Side-chain changes in a nanobody designed against Doc toxin

The target is Doc toxin (death on curing protein) from a hydrothermal vent metagenome: MKKYIVEILDNAIVEIENITDYIAEDSVTNALNWYEDITEKIRSLDSMPERCPIADENPYFDFEVHCLLVSDYRVLYRINGNKVEILHIKHPRMNR

The starting binder is a nanobody: QVQLAESGGGLVQPGGSLRLSCSASGGDGNSILSGWYRQAPGKQRELVASIFGVRLNVTNYADSVKGRFTISRDNVEKRVYLEMNNLKPEDTAVYYCNAFVFGLNYWGQGTQVTVSS

Here is the predicted structure of the unmutated complex.
Amino acid sequence: MKKYIVEILDNAIVEIENITDYIAEDSVTNALNWYEDITEKIRSLDSMPERCPIADENPYFDFEVHCLLVSDYRVLYRINGNKVEILHIKHPRMNR
Amino acid sequence: QVQLAESGGGLVQPGGSLRLSCSASGGDGNSILSGWYRQAPGKQRELVASIFGVRLNVTNYADSVKGRFTISRDNVEKRVYLEMNNLKPEDTAVYYCNAFVFGLNYWGQGTQVTVSS
């Protein structure tokens, strides 16, 4: 089974950190659970990353972008050779 | 890939103070949950203090250290601190820093704190 190297790019790192703090304003327990879930699901993209559909945002990119749904959050990523690059974490209420 | 290194331990008299520092290297992003644990001889490792969030800094302390110890961090320097005041012989232990980064726990090798006359 082919394994990919999953890399979380700088923008996505900041977005995960901001979302974690946002949730923690109401509940540290929920923030920790969210953080653990999102990172576990992201790490699972090391196998069969083609399984997720093309993101609705794909027309704004010069390359193919997939979307992994984790609860209400959309994880946008590309497959780049042997790497899966996490580009963004989007949520409707945090989308500008 | 993240590596943690503790410093600031040593021998101090009762009532004294020490500041422990934990530096992180080799990773990206900030720890969303960092902490200090300690283990005295013949005892189990116990949580001393933790700090949650990136900018929110929600802290938690063991009852035995409340009012005497303060956890803090500097995300620019990638350091976590433990200010220990009014030290007691029962605080004698090896102190370990811990960081939780993207679902993985990282541990330092520990620094000895000895409180003795």

The site is mostly helical. It includes the target's nonpolar Ile13, Ala24, Val28, Ala31 and Leu32, along with Thr20, Tyr35 and the charged Glu17, Asp21, Glu25 and Arg43. The binder meets it with its loops CDR1, CDR2 and CDR3. All structures and binding outcomes here are predictions, with no experimental measurements behind them. Numbering runs sequentially along each chain and follows no antibody scheme. Each round alters the parent sequence, meaning the best design so far.

1. Binder Ile32, in CDR1, rests against target Thr20 and Tyr35. Might the Ile32Val variant be expected to bind more poorly? Prediction: No; it should bind better. Valine keeps both contacts with one carbon fewer, which suggests that a smaller branched side chain fits more comfortably here. Ile32Val joins the parent sequence.

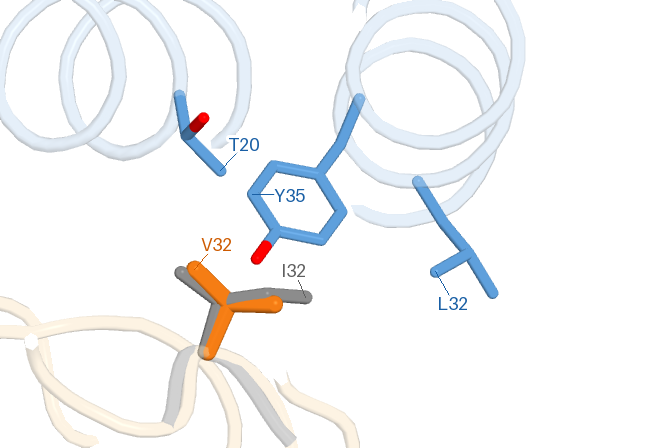
Ile32Val is shown with the old side chain in gray, the new one in orange, and target Thr20, Leu32 and Tyr35 in blue. Each close-up shows one of several predicted models, with close polar atoms joined by dashes; the text goes by what most predictions agree on, which may be fewer bonds.

2. Binder Ser34, in CDR1, has no lasting contact with the target. Which tag suits Ser34Met: better, worse or tie? Prediction: Worse. Methionine finds no steady partner either, and binder Leu56 loses its contact with target Asp21. The extra bulk may act indirectly by shifting the loops. Serine stays.

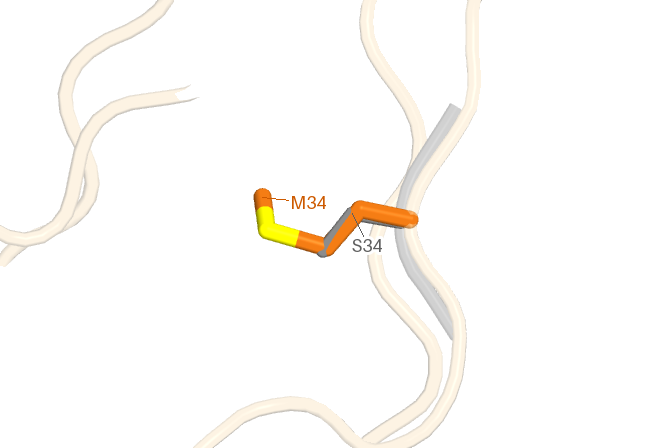
Ser34Met is shown with no target residue near enough to draw.

3. Binder Val54, in CDR2, touches target Glu17 and has a backbone hydrogen bond with Asp21. Binder Phe102, in CDR3, lies among target Ile8, Ile13, Ile16, Tyr35 and Thr39, with backbone hydrogen bonds to Tyr35 and Arg43. In which direction does Val54Pro + Phe102Asp push binding? Prediction: Sharply downward. The variant cannot be placed reliably on the target. A charge in largely nonpolar surroundings could be responsible, as could proline's constraint on the backbone. Neither change is kept.

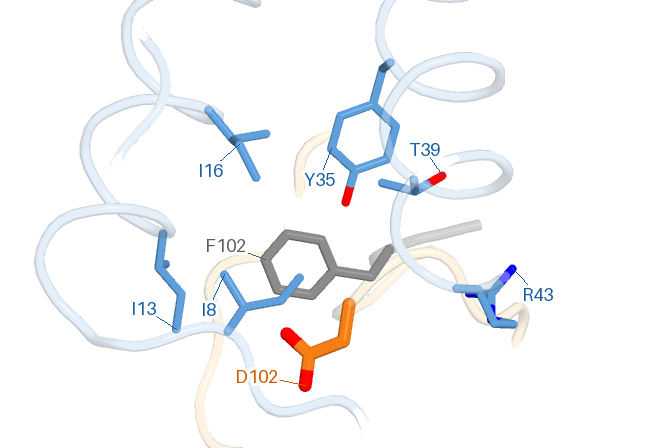
Phe102Asp is overlaid on the parent's pose among target Ile8, Ile13, Ile16, Tyr35, Thr39 and Arg43.

4. Binder Asn30, in CDR1, sits against target Glu17 and forms both backbone and side-chain hydrogen bonds with it. Is poorer binding expected from Asn30His? Prediction: No; binding should be similar. Histidine reproduces these contacts, probably because it too is a fairly compact hydrogen-bond donor. The parent sequence retains asparagine.

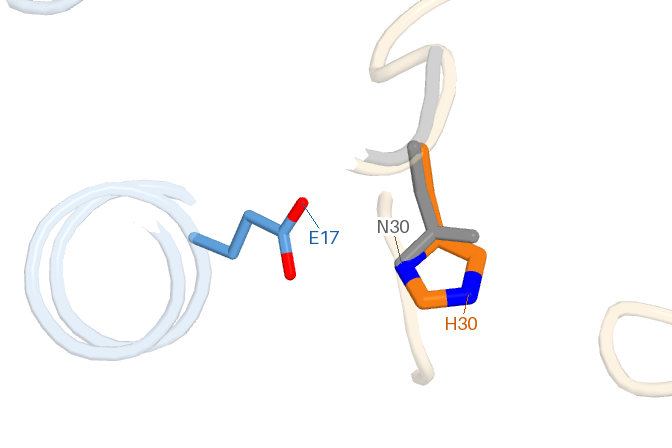
Asn30His is shown beside target Glu17.

5. Binder Gly29, in CDR1, only grazes target Ile13 and Glu17. Binder Arg55, in CDR2, hydrogen-bonds to target Asn18 and has a backbone hydrogen bond with Asp21. Is Gly29Pro + Arg55Trp better, worse or a tie? Prediction: Much worse. Proline remains at the fringe, while tryptophan keeps the backbone bond and leans on Asp21 but loses Asn18. Either a stiffened CDR1 or the bulky ring might be the cause, and both changes are dropped.

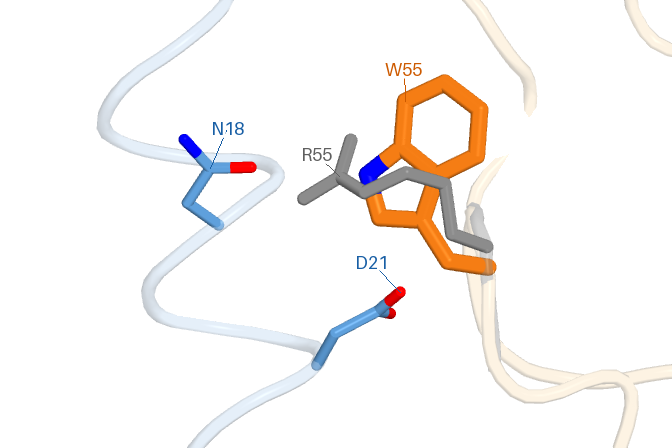
Arg55Trp is shown with target Asn18 and Asp21.

6. In CDR3, binder Phe100 contacts target Leu32, Tyr35 and Glu36, while binder Leu104 just reaches target Arg43. Which way does Phe100Leu + Leu104Phe move binding? Prediction: Upward. Leu100 retains only Tyr35, and Phe104 now settles against Arg43. An aromatic face can pair well with arginine, and the smaller leucine may ease crowding, but neither can be credited alone. Both enter the parent sequence.

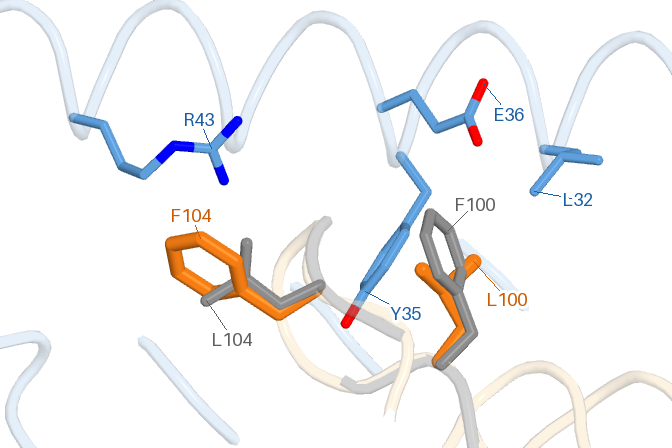
Phe100Leu + Leu104Phe is shown with target Leu32, Tyr35, Glu36 and Arg43.

7. Binder Asn30 still holds target Glu17 through backbone and side-chain hydrogen bonds. Might Asn30Arg bind more poorly? Prediction: Yes, poorer binding is expected. Arginine stays against Glu17 and keeps the backbone bond, but the side-chain bond disappears, as does the salt bridge that binder Arg55 makes with target Asp21 in the parent. Despite its complementary charge, arginine seems too long to bond as asparagine and histidine do. Asparagine stays.

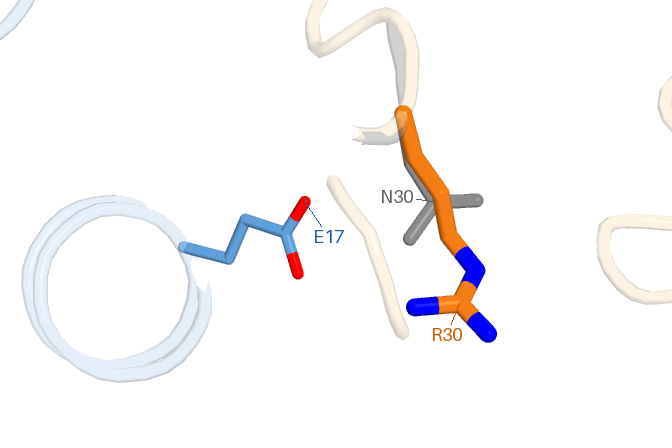
Asn30Arg is shown next to target Glu17.

8. Binder Phe102 touches target Ile8, Ile13, Ile16, Tyr35 and Thr39, with backbone hydrogen bonds to Tyr35 and Arg43. Does Phe102Leu rate as better, worse or a tie? Prediction: Better. Leucine keeps just the Ile13 contact and the backbone bond to Tyr35, while binder Gly103 gains its own backbone bond to Tyr35. The smaller nonpolar side chain may let the loop's main chain sit more favorably. Phe102Leu is carried forward.

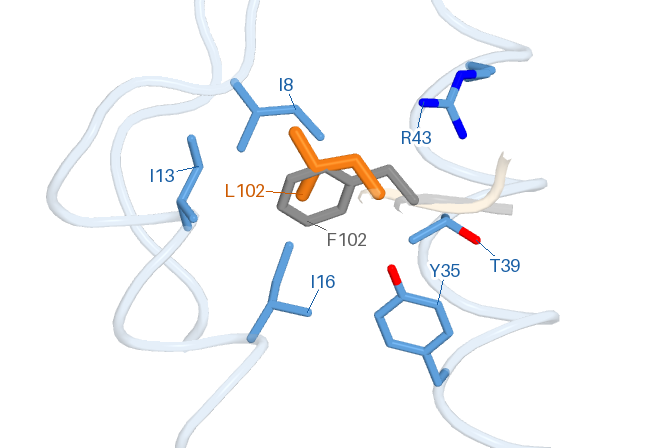
Phe102Leu is shown among target Ile8, Ile13, Ile16, Tyr35, Thr39 and Arg43.

9. Binder Asp28, in CDR1, brushes target Ile13. Binder Phe52, in CDR2, spans target Thr20, Ala24, Val28, Ala31 and Leu32. Where does Asp28Phe + Phe52Val send binding? Prediction: Steeply downward. The new Phe28 still only brushes Ile13, and Val52 reaches just target Val28 and Leu32. Uncovering part of this nonpolar patch is a plausible cause, although the change at 52 is not tested alone. The pair is discarded.

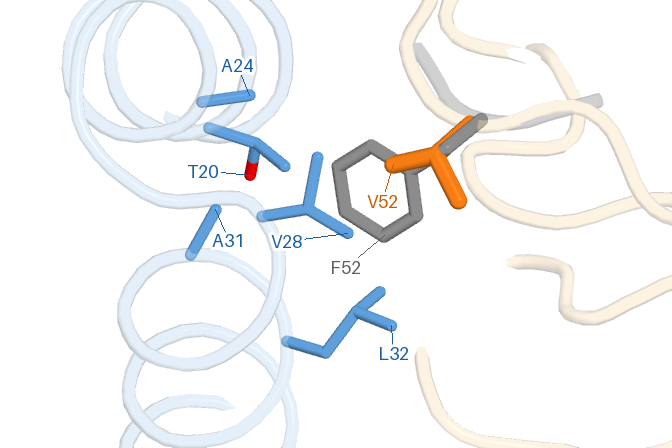
Phe52Val is shown with target Thr20, Ala24, Val28, Ala31 and Leu32.

10. Binder Leu102 rests on target Ile13 and has a backbone hydrogen bond with Tyr35. Should Leu102Asp be expected to weaken binding? Prediction: Yes, far poorer binding is expected. Aspartate keeps the backbone bond but loses Ile13. A carboxylate probably gives up water here for little return. Leucine stays.

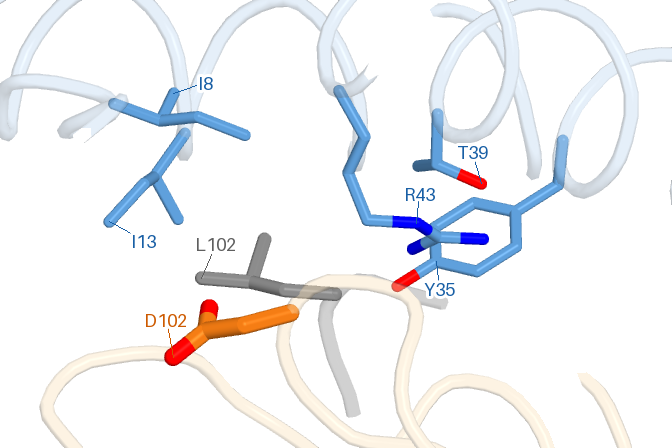
Leu102Asp is shown with target Ile8, Ile13, Tyr35, Thr39 and Arg43.

11. Binder Asp28 makes only glancing contact with target Ile13. Which label fits Asp28Lys: better, worse or tie? Prediction: Tie. Lysine lies along Ile13 and forms salt bridges with target Glu7 and Asp10. The cost of shedding water and ordering a flexible side chain may cancel what those bridges offer. The parent sequence is unchanged.

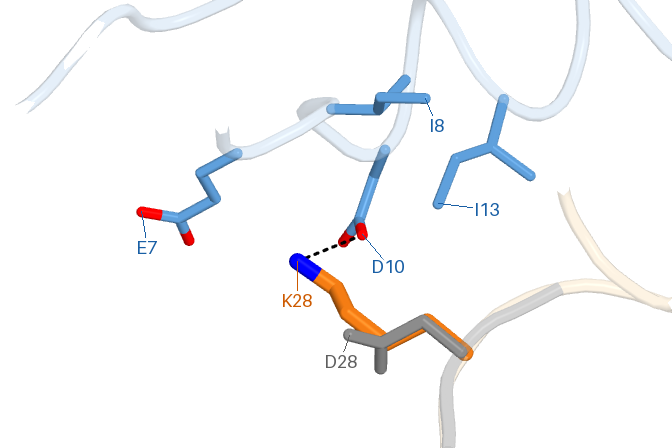
Asp28Lys is shown with target Glu7, Ile8, Asp10 and Ile13.

12. Binder Leu102 contacts target Ile13 and shares a backbone hydrogen bond with Tyr35. In which direction does Leu102Tyr push binding? Prediction: Strongly downward. Tyrosine keeps both interactions and adds a backbone bond to target Arg43, while binder Leu56 loses touch with target Asp21. These contacts do not explain so large a drop, though the ring's bulk and polar hydroxyl may suit the spot poorly. The change is dropped.

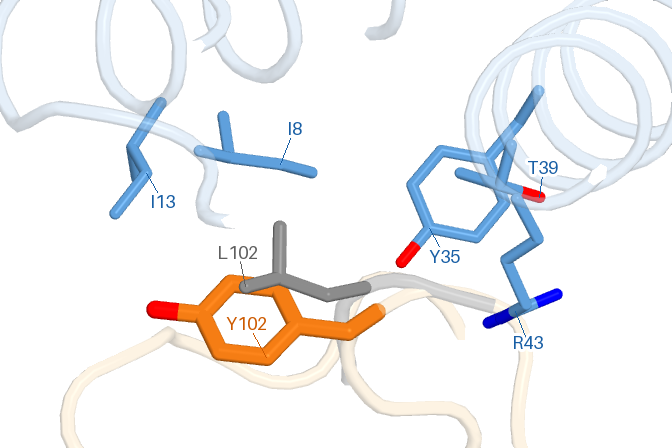
Leu102Tyr is shown among target Ile8, Ile13, Tyr35, Thr39 and Arg43.

13. Binder Arg55 has a salt bridge and a backbone hydrogen bond with target Asp21, and binder Phe104 lies against target Arg43. Might Arg55Val + Phe104Ile bind more poorly? Prediction: No; binding should be about the same. Valine retains only the backbone bond, and isoleucine scarcely reaches Arg43. Neither the salt bridge nor the ring appears essential, unless the two changes offset each other. Neither is adopted.

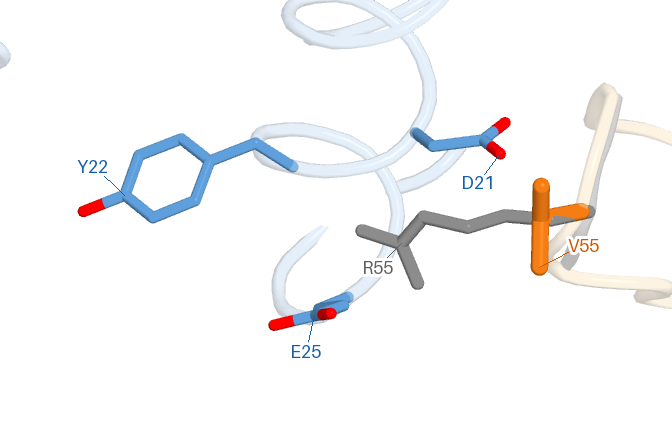
Arg55Val is shown with target Asp21, Tyr22 and Glu25.

14. Binder Arg55 still pairs with target Asp21 through charge and a backbone hydrogen bond. Is Arg55Met better, worse or a tie? Prediction: Tie. Methionine preserves the backbone bond without the salt bridge, a more direct sign that the charge adds little. Arginine remains.

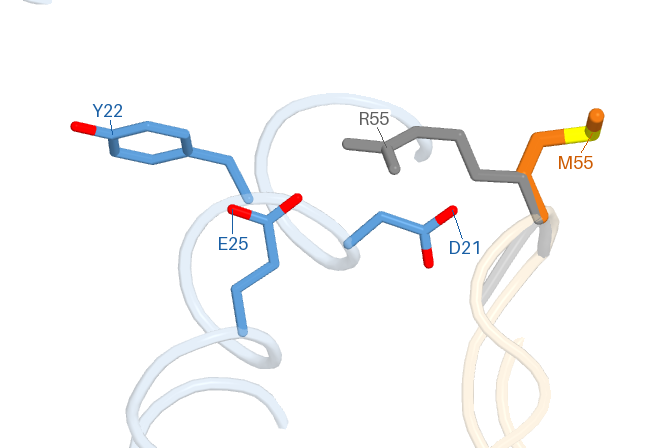
Arg55Met is shown beside target Asp21, Tyr22 and Glu25.

15. Binder Asp28 skims target Ile13, and binder Val101, in CDR3, lightly touches target Tyr35. Which way does Asp28Lys + Val101Ile move binding? Prediction: Nowhere; it stays about level. Lysine again contacts Ile13 and bridges to target Glu7 and Asp10, while isoleucine gains no firmer hold on Tyr35. Both positions seem peripheral, and the parent sequence stands.

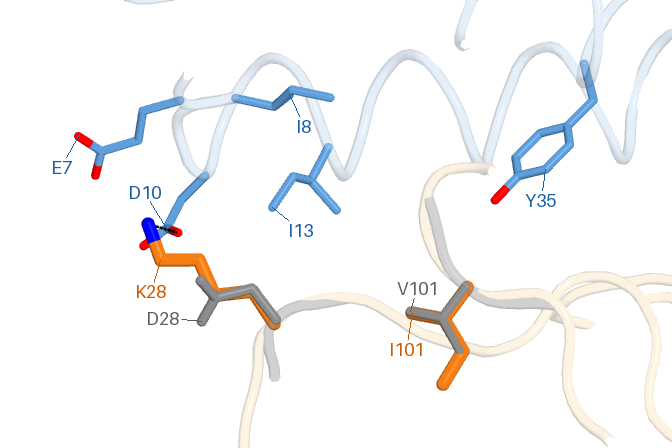
Asp28Lys + Val101Ile is shown with target Glu7, Ile8, Asp10, Ile13 and Tyr35.

16. Binder Gly29 grazes target Ile13 and Glu17, while binder Val54 touches Glu17 and has a backbone hydrogen bond with target Asp21. Which tag suits Gly29Lys + Val54Met: better, worse or tie? Prediction: Much worse. Methionine keeps valine's contacts, but lysine has no stable partner and binder Asn30 loses its whole hold on Glu17. Glycine may permit a loop shape that positions Asn30, though crowding by methionine is also possible. Neither change is kept.

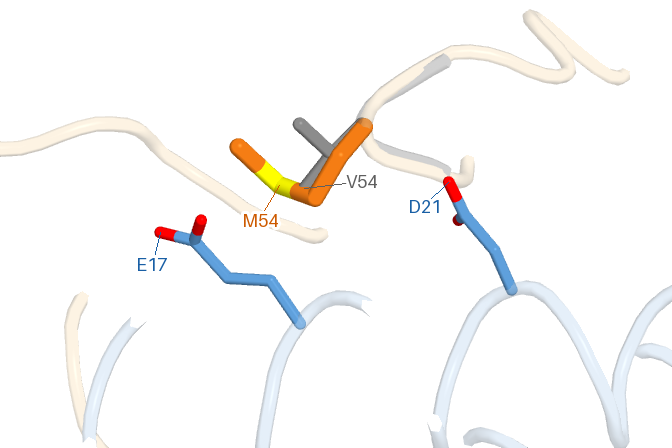
Val54Met is shown with target Glu17 and Asp21.

17. Binder Arg55 has its salt bridge and backbone hydrogen bond with target Asp21. Is Arg55Asn likely to bind more poorly? Prediction: No; similar binding is expected. The backbone bond survives, although the salt bridge goes and binder Leu56 slips from Asp21. As with valine and methionine, the backbone bond may be enough. The parent sequence keeps arginine.

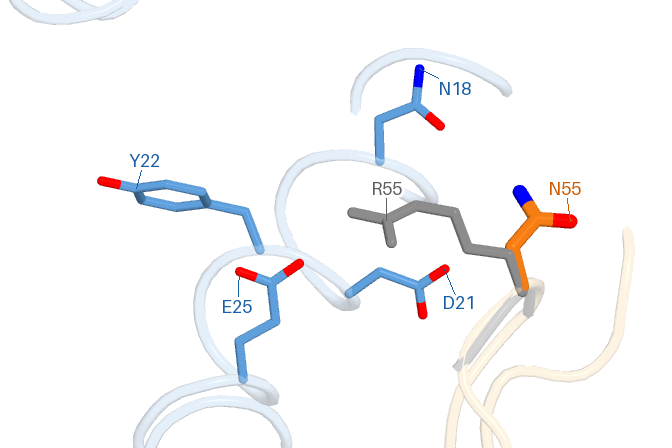
Arg55Asn is shown with target Asn18, Asp21, Tyr22 and Glu25.

18. Binder Val32 nestles against target Thr20 and Tyr35. In which direction does Val32Arg push binding? Prediction: Far downward. No reliable bound arrangement emerges, so there are no new contacts to read. A long, charged side chain probably cannot fit where valine is preferred even to isoleucine. Valine stays.

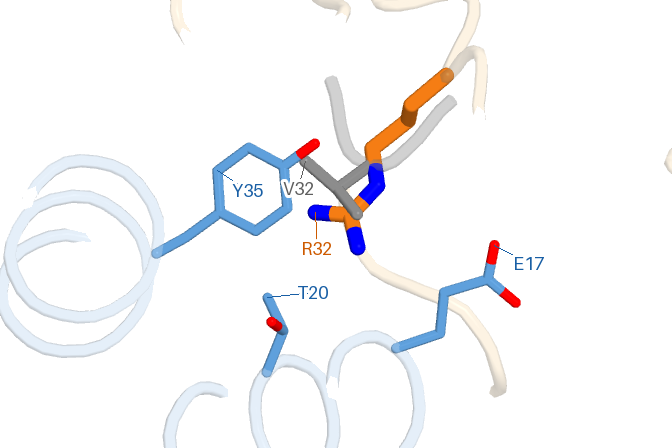
Val32Arg is overlaid on the parent's pose beside target Glu17, Thr20 and Tyr35.

The best design overall carries Ile32Val + Phe100Leu + Phe102Leu + Leu104Phe. Its interface is modelled with confidence, and it is predicted to bind far better than the starting nanobody.

Its sequence is: QVQLAESGGGLVQPGGSLRLSCSASGGDGNSVLSGWYRQAPGKQRELVASIFGVRLNVTNYADSVKGRFTISRDNVEKRVYLEMNNLKPEDTAVYYCNALVLGFNYWGQGTQVTVSS

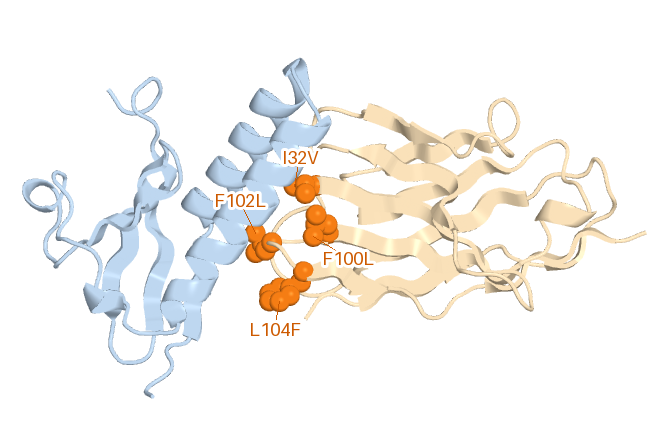
The final complex is shown with the target in pale blue, the binder in pale orange, and the side chains that differ from the start as orange spheres.

Against this target, the predictions favor nonpolar side chains of well-matched size. Binder position 32 does best with valine against target Thr20 and Tyr35. Binder position 102 does best with leucine against target Ile13, where it and binder Gly103 form backbone hydrogen bonds with Tyr35. Binder Leu100 and Phe104 are favored as a pair, facing target Tyr35 and Arg43. The broad ring of binder Phe52 seems worth keeping over the patch around target Ala24, Val28 and Leu32, with binder Leu56 and Val58 alongside.

At the acidic part of the site, the predictions favor well-placed hydrogen bonds over added charge. Asparagine or histidine suits binder position 30 opposite target Glu17, and binder positions 54 and 55 form backbone bonds with target Asp21. Salt bridges from binder positions 28 and 55 bring little computed benefit.

In the binder, the predictions argue against arginine at 30 or 32, methionine at 34, and aspartate or tyrosine at 102. They also suggest caution in replacing Gly29 or Val54, shrinking Phe52, or placing a large aromatic ring at 28 or 55, although that evidence comes only from paired changes.